# Designing a minibinder for a Brachybacterium minor capsid protein

The target is the minor capsid protein from Brachybacterium: MTPPESHDDLIVRGIAEAMHAAGAGTWRPTGTYQEGETAITVGALPASPARAVALTTYGSEDDPVLADSLVMVQATIRGTTDPRTVNATAAALFDLLHGRTGFTLAGVPVILARRVSWARLGRDEGGRWRRSENYYLNTHHPSAHRTF

The starting design is a 73-residue minibinder: DEEREKLEKEFAKKYAPAKRAKLVLVTKIEIAIEDAERHHHHDHHEEEEIKRNLKDFIEALKDLYEALVKLLQ

The two are predicted to dock like this:
Amino acid sequence: MTPPESHDDLIVRGIAEAMHAAGAGTWRPTGTYQEGETAITVGALPASPARAVALTTYGSEDDPVLADSLVMVQATIRGTTDPRTVNATAAALFDLLHGRTGFTLAGVPVILARRVSWARLGRDEGGRWRRSENYYLNTHHPSAHRTF
Amino acid sequence: DEEREKLEKEFAKKYAPAKRAKLVLVTKIEIAIEDAERHHHHDHHEEEEIKRNLKDFIEALKDLYEALVKLLQ
Repeated sequence: MTPPESHDDLIVRGIAEAMHAAGAGTWRPTGTYQEGETAITVGALPASPARAVALTTYGSEDDPVLADSLVMVQATIRGTTDPRTVNATAAALFDLLHGRTGFTLAGVPVILARRVSWARLGRDEGGRWRRSENYYLNTHHPSAHRTF
Repeated sequence: DEEREKLEKEFAKKYAPAKRAKLVLVTKIEIAIEDAERHHHHDHHEEEEIKRNLKDFIEALKDLYEALVKLLQ
């Protein structure tokens, strides 16, 4: 039996699954990523393969009355030595999320998703280009004291 | 008191959908402006989405207005 997923965990998994379904990367939480894949991971970029996306929540704004939680998600993206590789992965994620309304991520209702910022992180020791992509997701999160 | 608390909750129930509809409407307008600036074109699909979201927002505002009137009495 695995631990229950928090709201943050569901959102991250939902993004990973959506990227996988769209062909923007491979989500393989219980397996080994192959060299030709773009690995989608949680928290940190893996040592390999070269192409990867690490998804992390890094904050929230939680309404104390309404069941509205804005969740802040960072995608740290690594490509290859060709800078177009990292750009393509970032663009695929942008096309998947930016401006999208009224959808679900692993069962979590998302009112709106938007990219609020991005930055170049330069190249790593292996010459692979990296980008940081920041998304705000306005989600519906009912609980005992916030039911609507 | 109990009556005030009940009216505040009823107001919040009408405010929530208005807030969400406004959020969607404003964002769709911002995206349409960004697209127009980048592509110098008029997109009828974006216009229809904005019209639909505006109608949703106006309907939510009417409900919210009614709740506000009750609260202020």

Every structure and every effect on binding described here is computed rather than measured.

## K28L

What happens when leucine replaces the lysine at position 28, in the binder's first helix? The design ranks worse than the start. K28 hydrogen-bonds to the backbone of target G99, which a leucine side chain cannot do. That may explain the loss, though the variant has no reliable bound model.

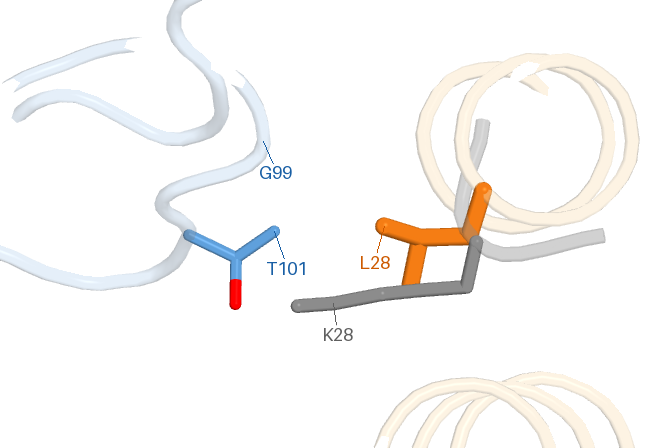
K28L, with the old side chain in gray, the new one in orange, and target G99 and T101 in blue. Throughout, dashed lines are the polar contacts of just the one model drawn; the text goes by what most predictions agree on, which may be fewer bonds.

## K9E

Does reversing a charge early in that helix matter? The ranking hardly moves. Binder K9 rests against target F148, while glutamate only grazes it, so this contact seems to contribute little.

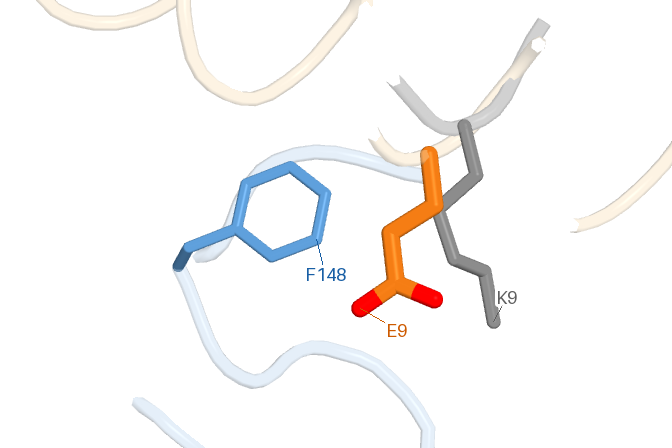
K9E beside target F148.

## K13E

What about the same reversal one turn along? It too is predicted to be tolerated, without gain. Lysine and glutamate both lie against target F148, probably through their hydrocarbon stems, which would make the charge unimportant.

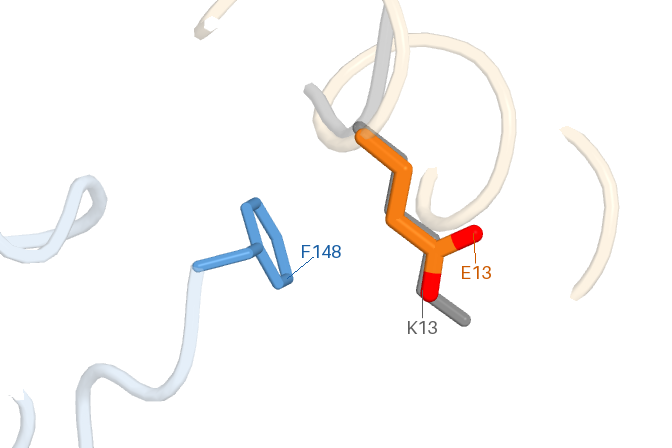
K13E beside target F148.

## V24I

Does an extra carbon at position 24, midway along the helix, make a difference? Predicted affinity stays level. Isoleucine keeps valine's contact with target T101 and also reaches target I111, but the added contact earns nothing evident. The start remains the running best.

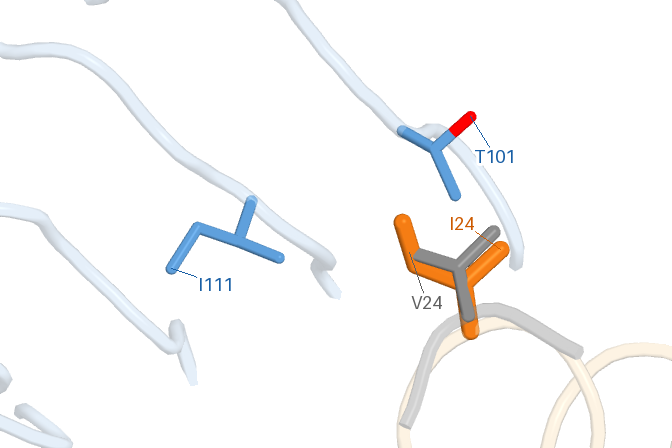
V24I with target T101 and I111.

## A12M

What if a small alanine in the first helix becomes methionine? Predicted affinity rises, and A12M is carried forward. Both residues touch target F148, but the long, flexible, nonpolar methionine plausibly covers more of the aromatic ring.

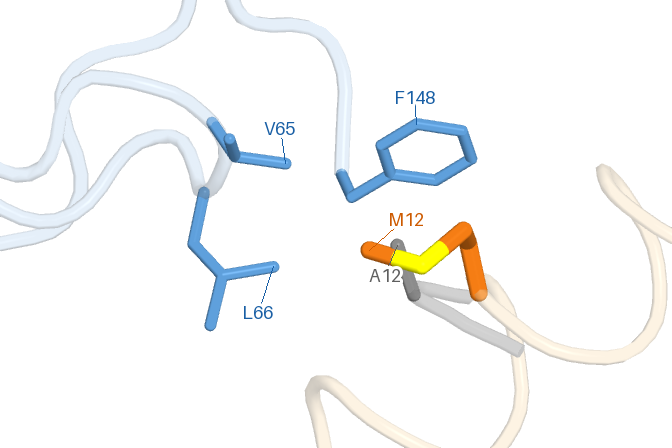
A12M with target V65, L66 and F148.

## P17K

How does lysine fare in place of the first helix's proline? It ranks better, so the running best now holds A12M+P17K. Neither residue makes lasting contact with the target, leaving the gain unexplained by contacts. Proline disrupts helical hydrogen bonding, so removing it may steady the binding helix.

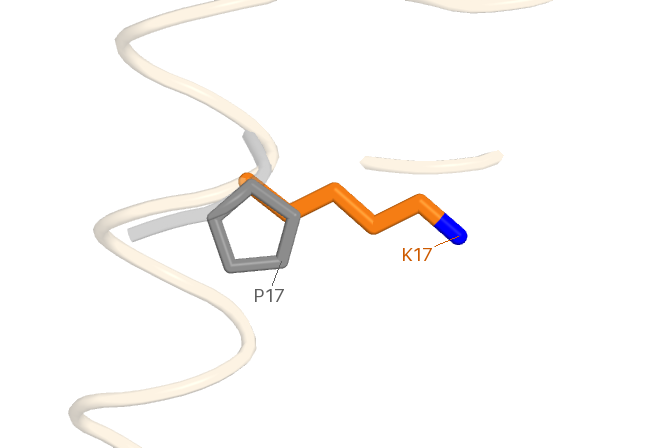
P17K, with no target residue near enough to draw.

## I31R

Farther along this helix, what does arginine do in place of isoleucine? Predicted affinity falls sharply. Binder I31 sits against target H98, which arginine only brushes. Binder E30 also loses its salt bridge to target R114, although binder K19 gains one to target D68. The surface at H98 seems to prefer a nonpolar partner.

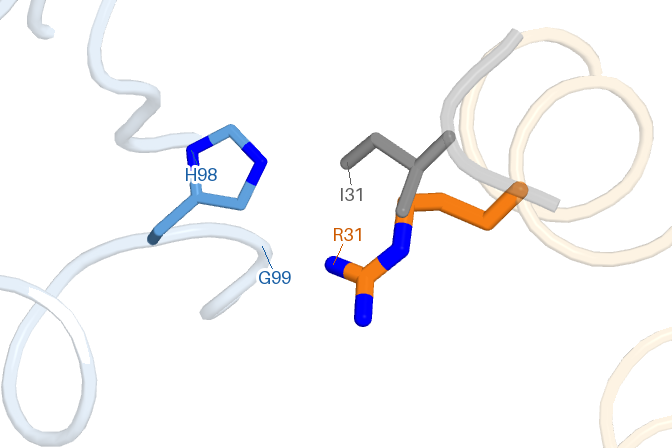
I31R with target H98 and G99.

## Y15R+R20I

Suppose the first helix gains an arginine at 15 and trades the one at 20 for isoleucine? The pair ranks far worse. Binder Y15 lies against target L66, while binder R20 forms a salt bridge with target D68, touches target I111 and hydrogen-bonds to the backbone of target F148. The variant cannot be placed with confidence, and either swap could be responsible.

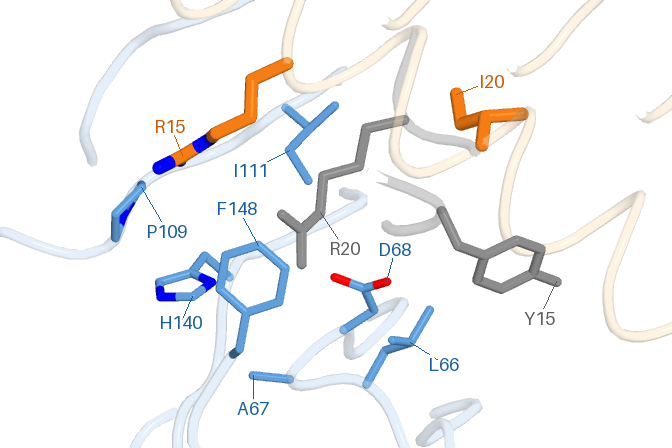
Y15R+R20I with target residues including L66, D68, I111 and F148.

## L23K+K28H

What comes of lysine at 23 together with histidine at 28 in the same helix? The combination is predicted to be severely damaging, and no dependable bound structure emerges. In the running best, L23 nestles against target L112 and N138, and K28 bonds to target G99. Burying a charge or losing that hydrogen bond could each be costly, but this trial cannot separate them.

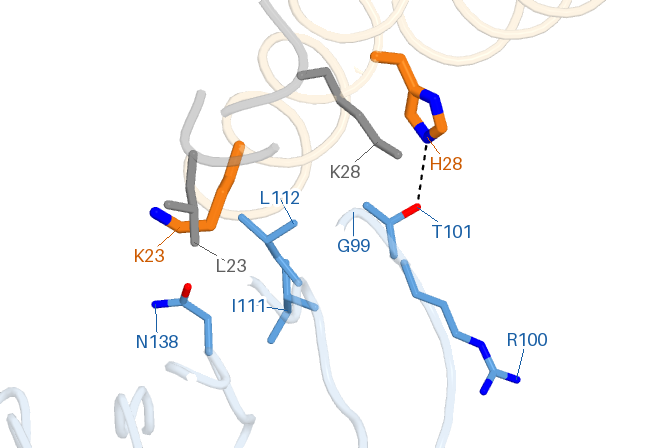
L23K+K28H with target residues including G99, L112 and N138.

## K9E with A12M+P17K in place

Does K9E behave differently now that methionine sits a turn away? Again the ranking is about the same. This time glutamate keeps lysine's contact with target F148, which suggests that neither the charge nor the snugness here matters much.

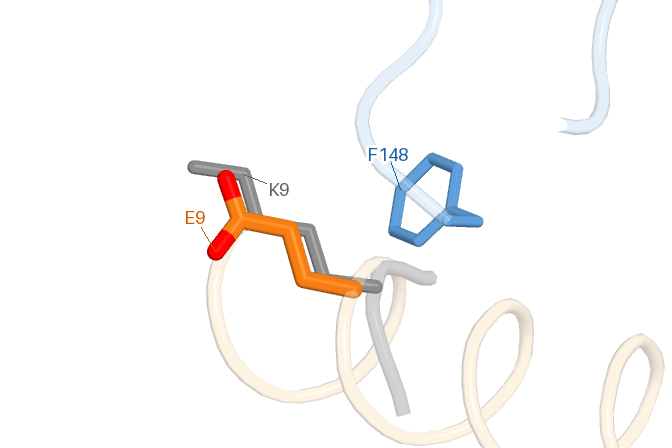
K9E next to target F148.

## V24R

How does position 24 respond to arginine? The design ranks far worse. Binder V24 touches target T101, and the variant's binding arrangement is uncertain. Since isoleucine is tolerated, arginine's length or charge is the likely problem.

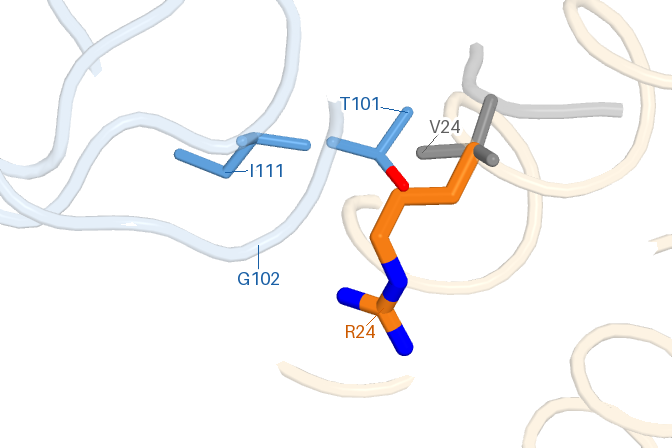
V24R with target T101, G102 and I111.

## K14Q+I31M

What do glutamine at 14 and methionine at 31 bring to the first helix? Predicted affinity is essentially unchanged, and neither is kept. Position 14 has no persistent target contact either way. Methionine retains isoleucine's contact with target H98 and adds target G99, while the salt bridge from binder E30 to target R114 disappears. Gain and loss may cancel.

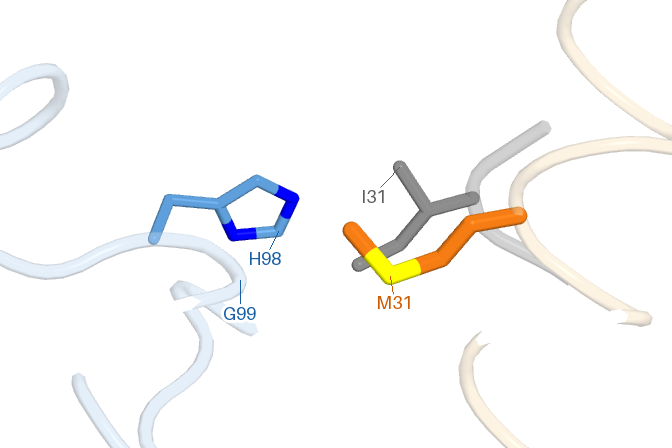
I31M with target H98 and G99.

## L23I+V24L

Do two conservative swaps, side by side in mid-helix, change much? Predicted affinity falls steeply. At 23, isoleucine only skims target L112 and N138, where leucine fits closely. At 24, leucine keeps target T101 and adds target I111, and binder K19 gains a salt bridge to target D68. Isoleucine's branch near the backbone may spoil the fit at 23, though neither swap is tested alone.

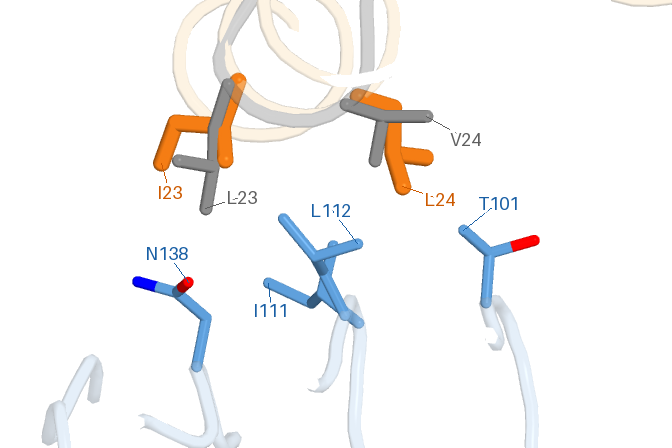
L23I+V24L with target T101, I111, L112 and N138.

## K9R

Would a larger positive side chain at position 9 matter? It ranks level with the running best and is not kept. Lysine's packing against target F148 gives way to glancing contact with target T147 and F148. A salt bridge appears between binder E34 and target R114, with no net benefit.

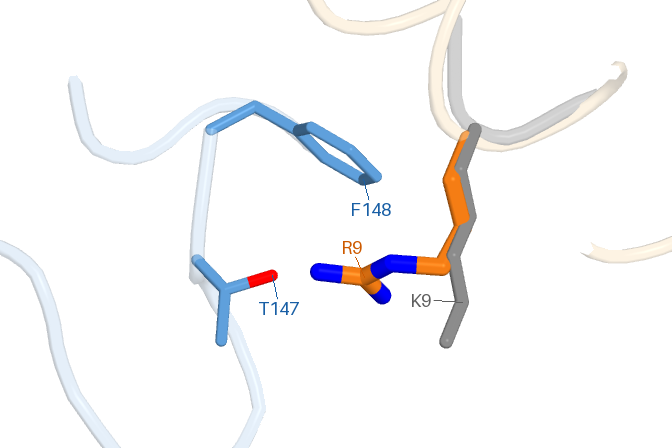
K9R with target T147 and F148.

## R20K

Can lysine stand in for arginine at position 20? The swap is predicted to be damaging. Lysine keeps the contacts with target D68, I111 and the F148 backbone, and binder K19 gains a salt bridge to D68, so the contacts do not explain the drop. Arginine's flat guanidinium group may offer better hydrogen-bond geometry.

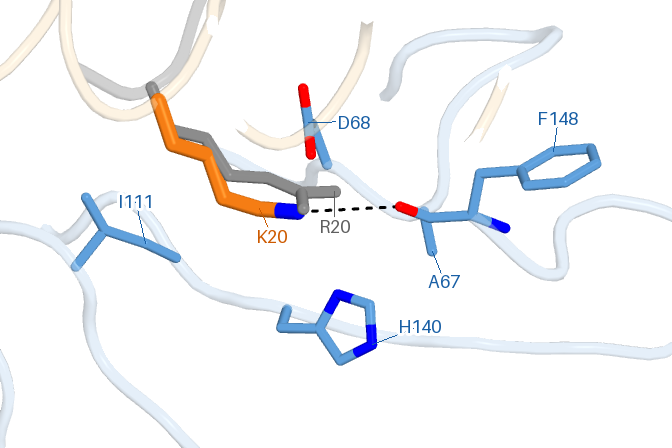
R20K with target residues including D68, I111 and F148.

## E59K

What does a charge reversal in the binder's second helix do? Predicted affinity holds steady, and the running best stands. Neither glutamate nor lysine at 59 engages the target consistently, which fits the lack of effect.

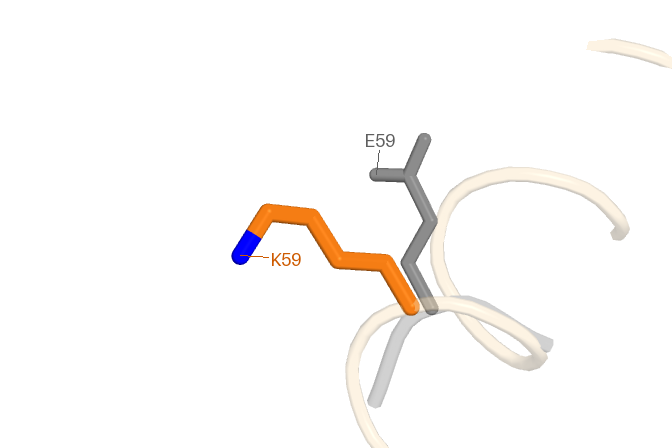
E59K, with no target residue close enough to show.

## K13E+I33E

And if the first helix takes glutamates at both 13 and 33? The pair is predicted to be advantageous, and both are carried forward. Position 13 lies against target F148 before and after, and 33 has no stable target contact in either form, so the contacts offer no explanation. The earlier neutral result for K13E hints at a role for I33E, but that trial uses a different background, so the credit stays with the pair.

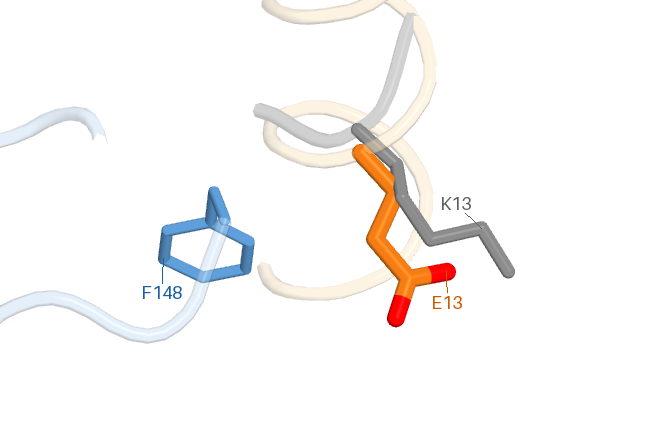
K13E next to target F148.

## M12K

How does lysine compare with the similarly long methionine at position 12? It ranks far worse and is discarded. Lysine still touches target F148, but binder A16 loses its contact with that residue. With alanine workable and methionine better, the site appears to reward nonpolar bulk rather than length alone.

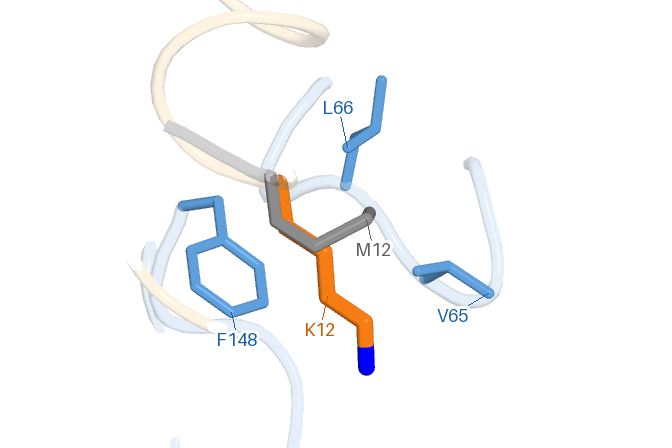
M12K with target V65, L66 and F148.

## A12M+K13E+P17K+I33E

The overall best design carries these four swaps and ranks far better than the start: DEEREKLEKEFMEKYAKAKRAKLVLVTKIEIAEEDAERHHHHDHHEEEEIKRNLKDFIEALKDLYEALVKLLQ

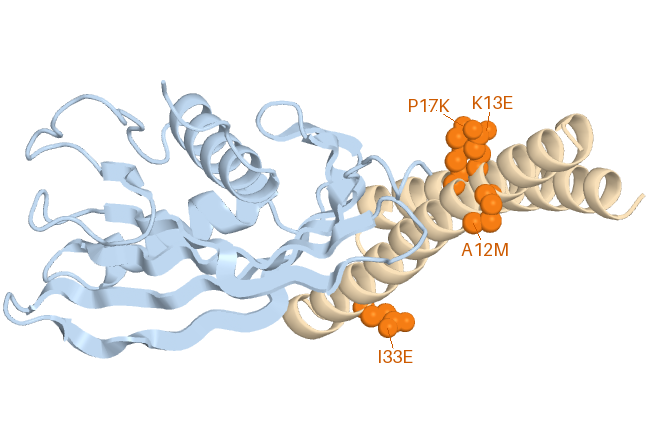
The final complex, with the target in pale blue, the binder in pale orange, and side chains that differ from the start as orange spheres.

What, then, does this target want? The predictions favor one helix carrying the interface, which is confidently modelled in the final design. At one end, binder M12 and A16 give target F148 nonpolar partners, while binder Y15 and A16 meet target L66. Binder K19 and R20 pair with target D63 and D68 respectively, with arginine preferred over lysine at 20.

Farther along, the predictions favor leucine at 23 against target N138, valine or isoleucine at 24 against target T101, lysine at 28 for the backbone of target G99, and a nonpolar residue at 31 against target H98. Binder T27 touches target L112 and R114, and binder E30 and E34 form salt bridges with R114.

Binder positions 9, 13 and 59 accept either charge. The predictions argue against proline at 17, positive side chains at 12, 24 or 31, and the assumption that conservative swaps at 20, or at 23 and 24 together, are harmless.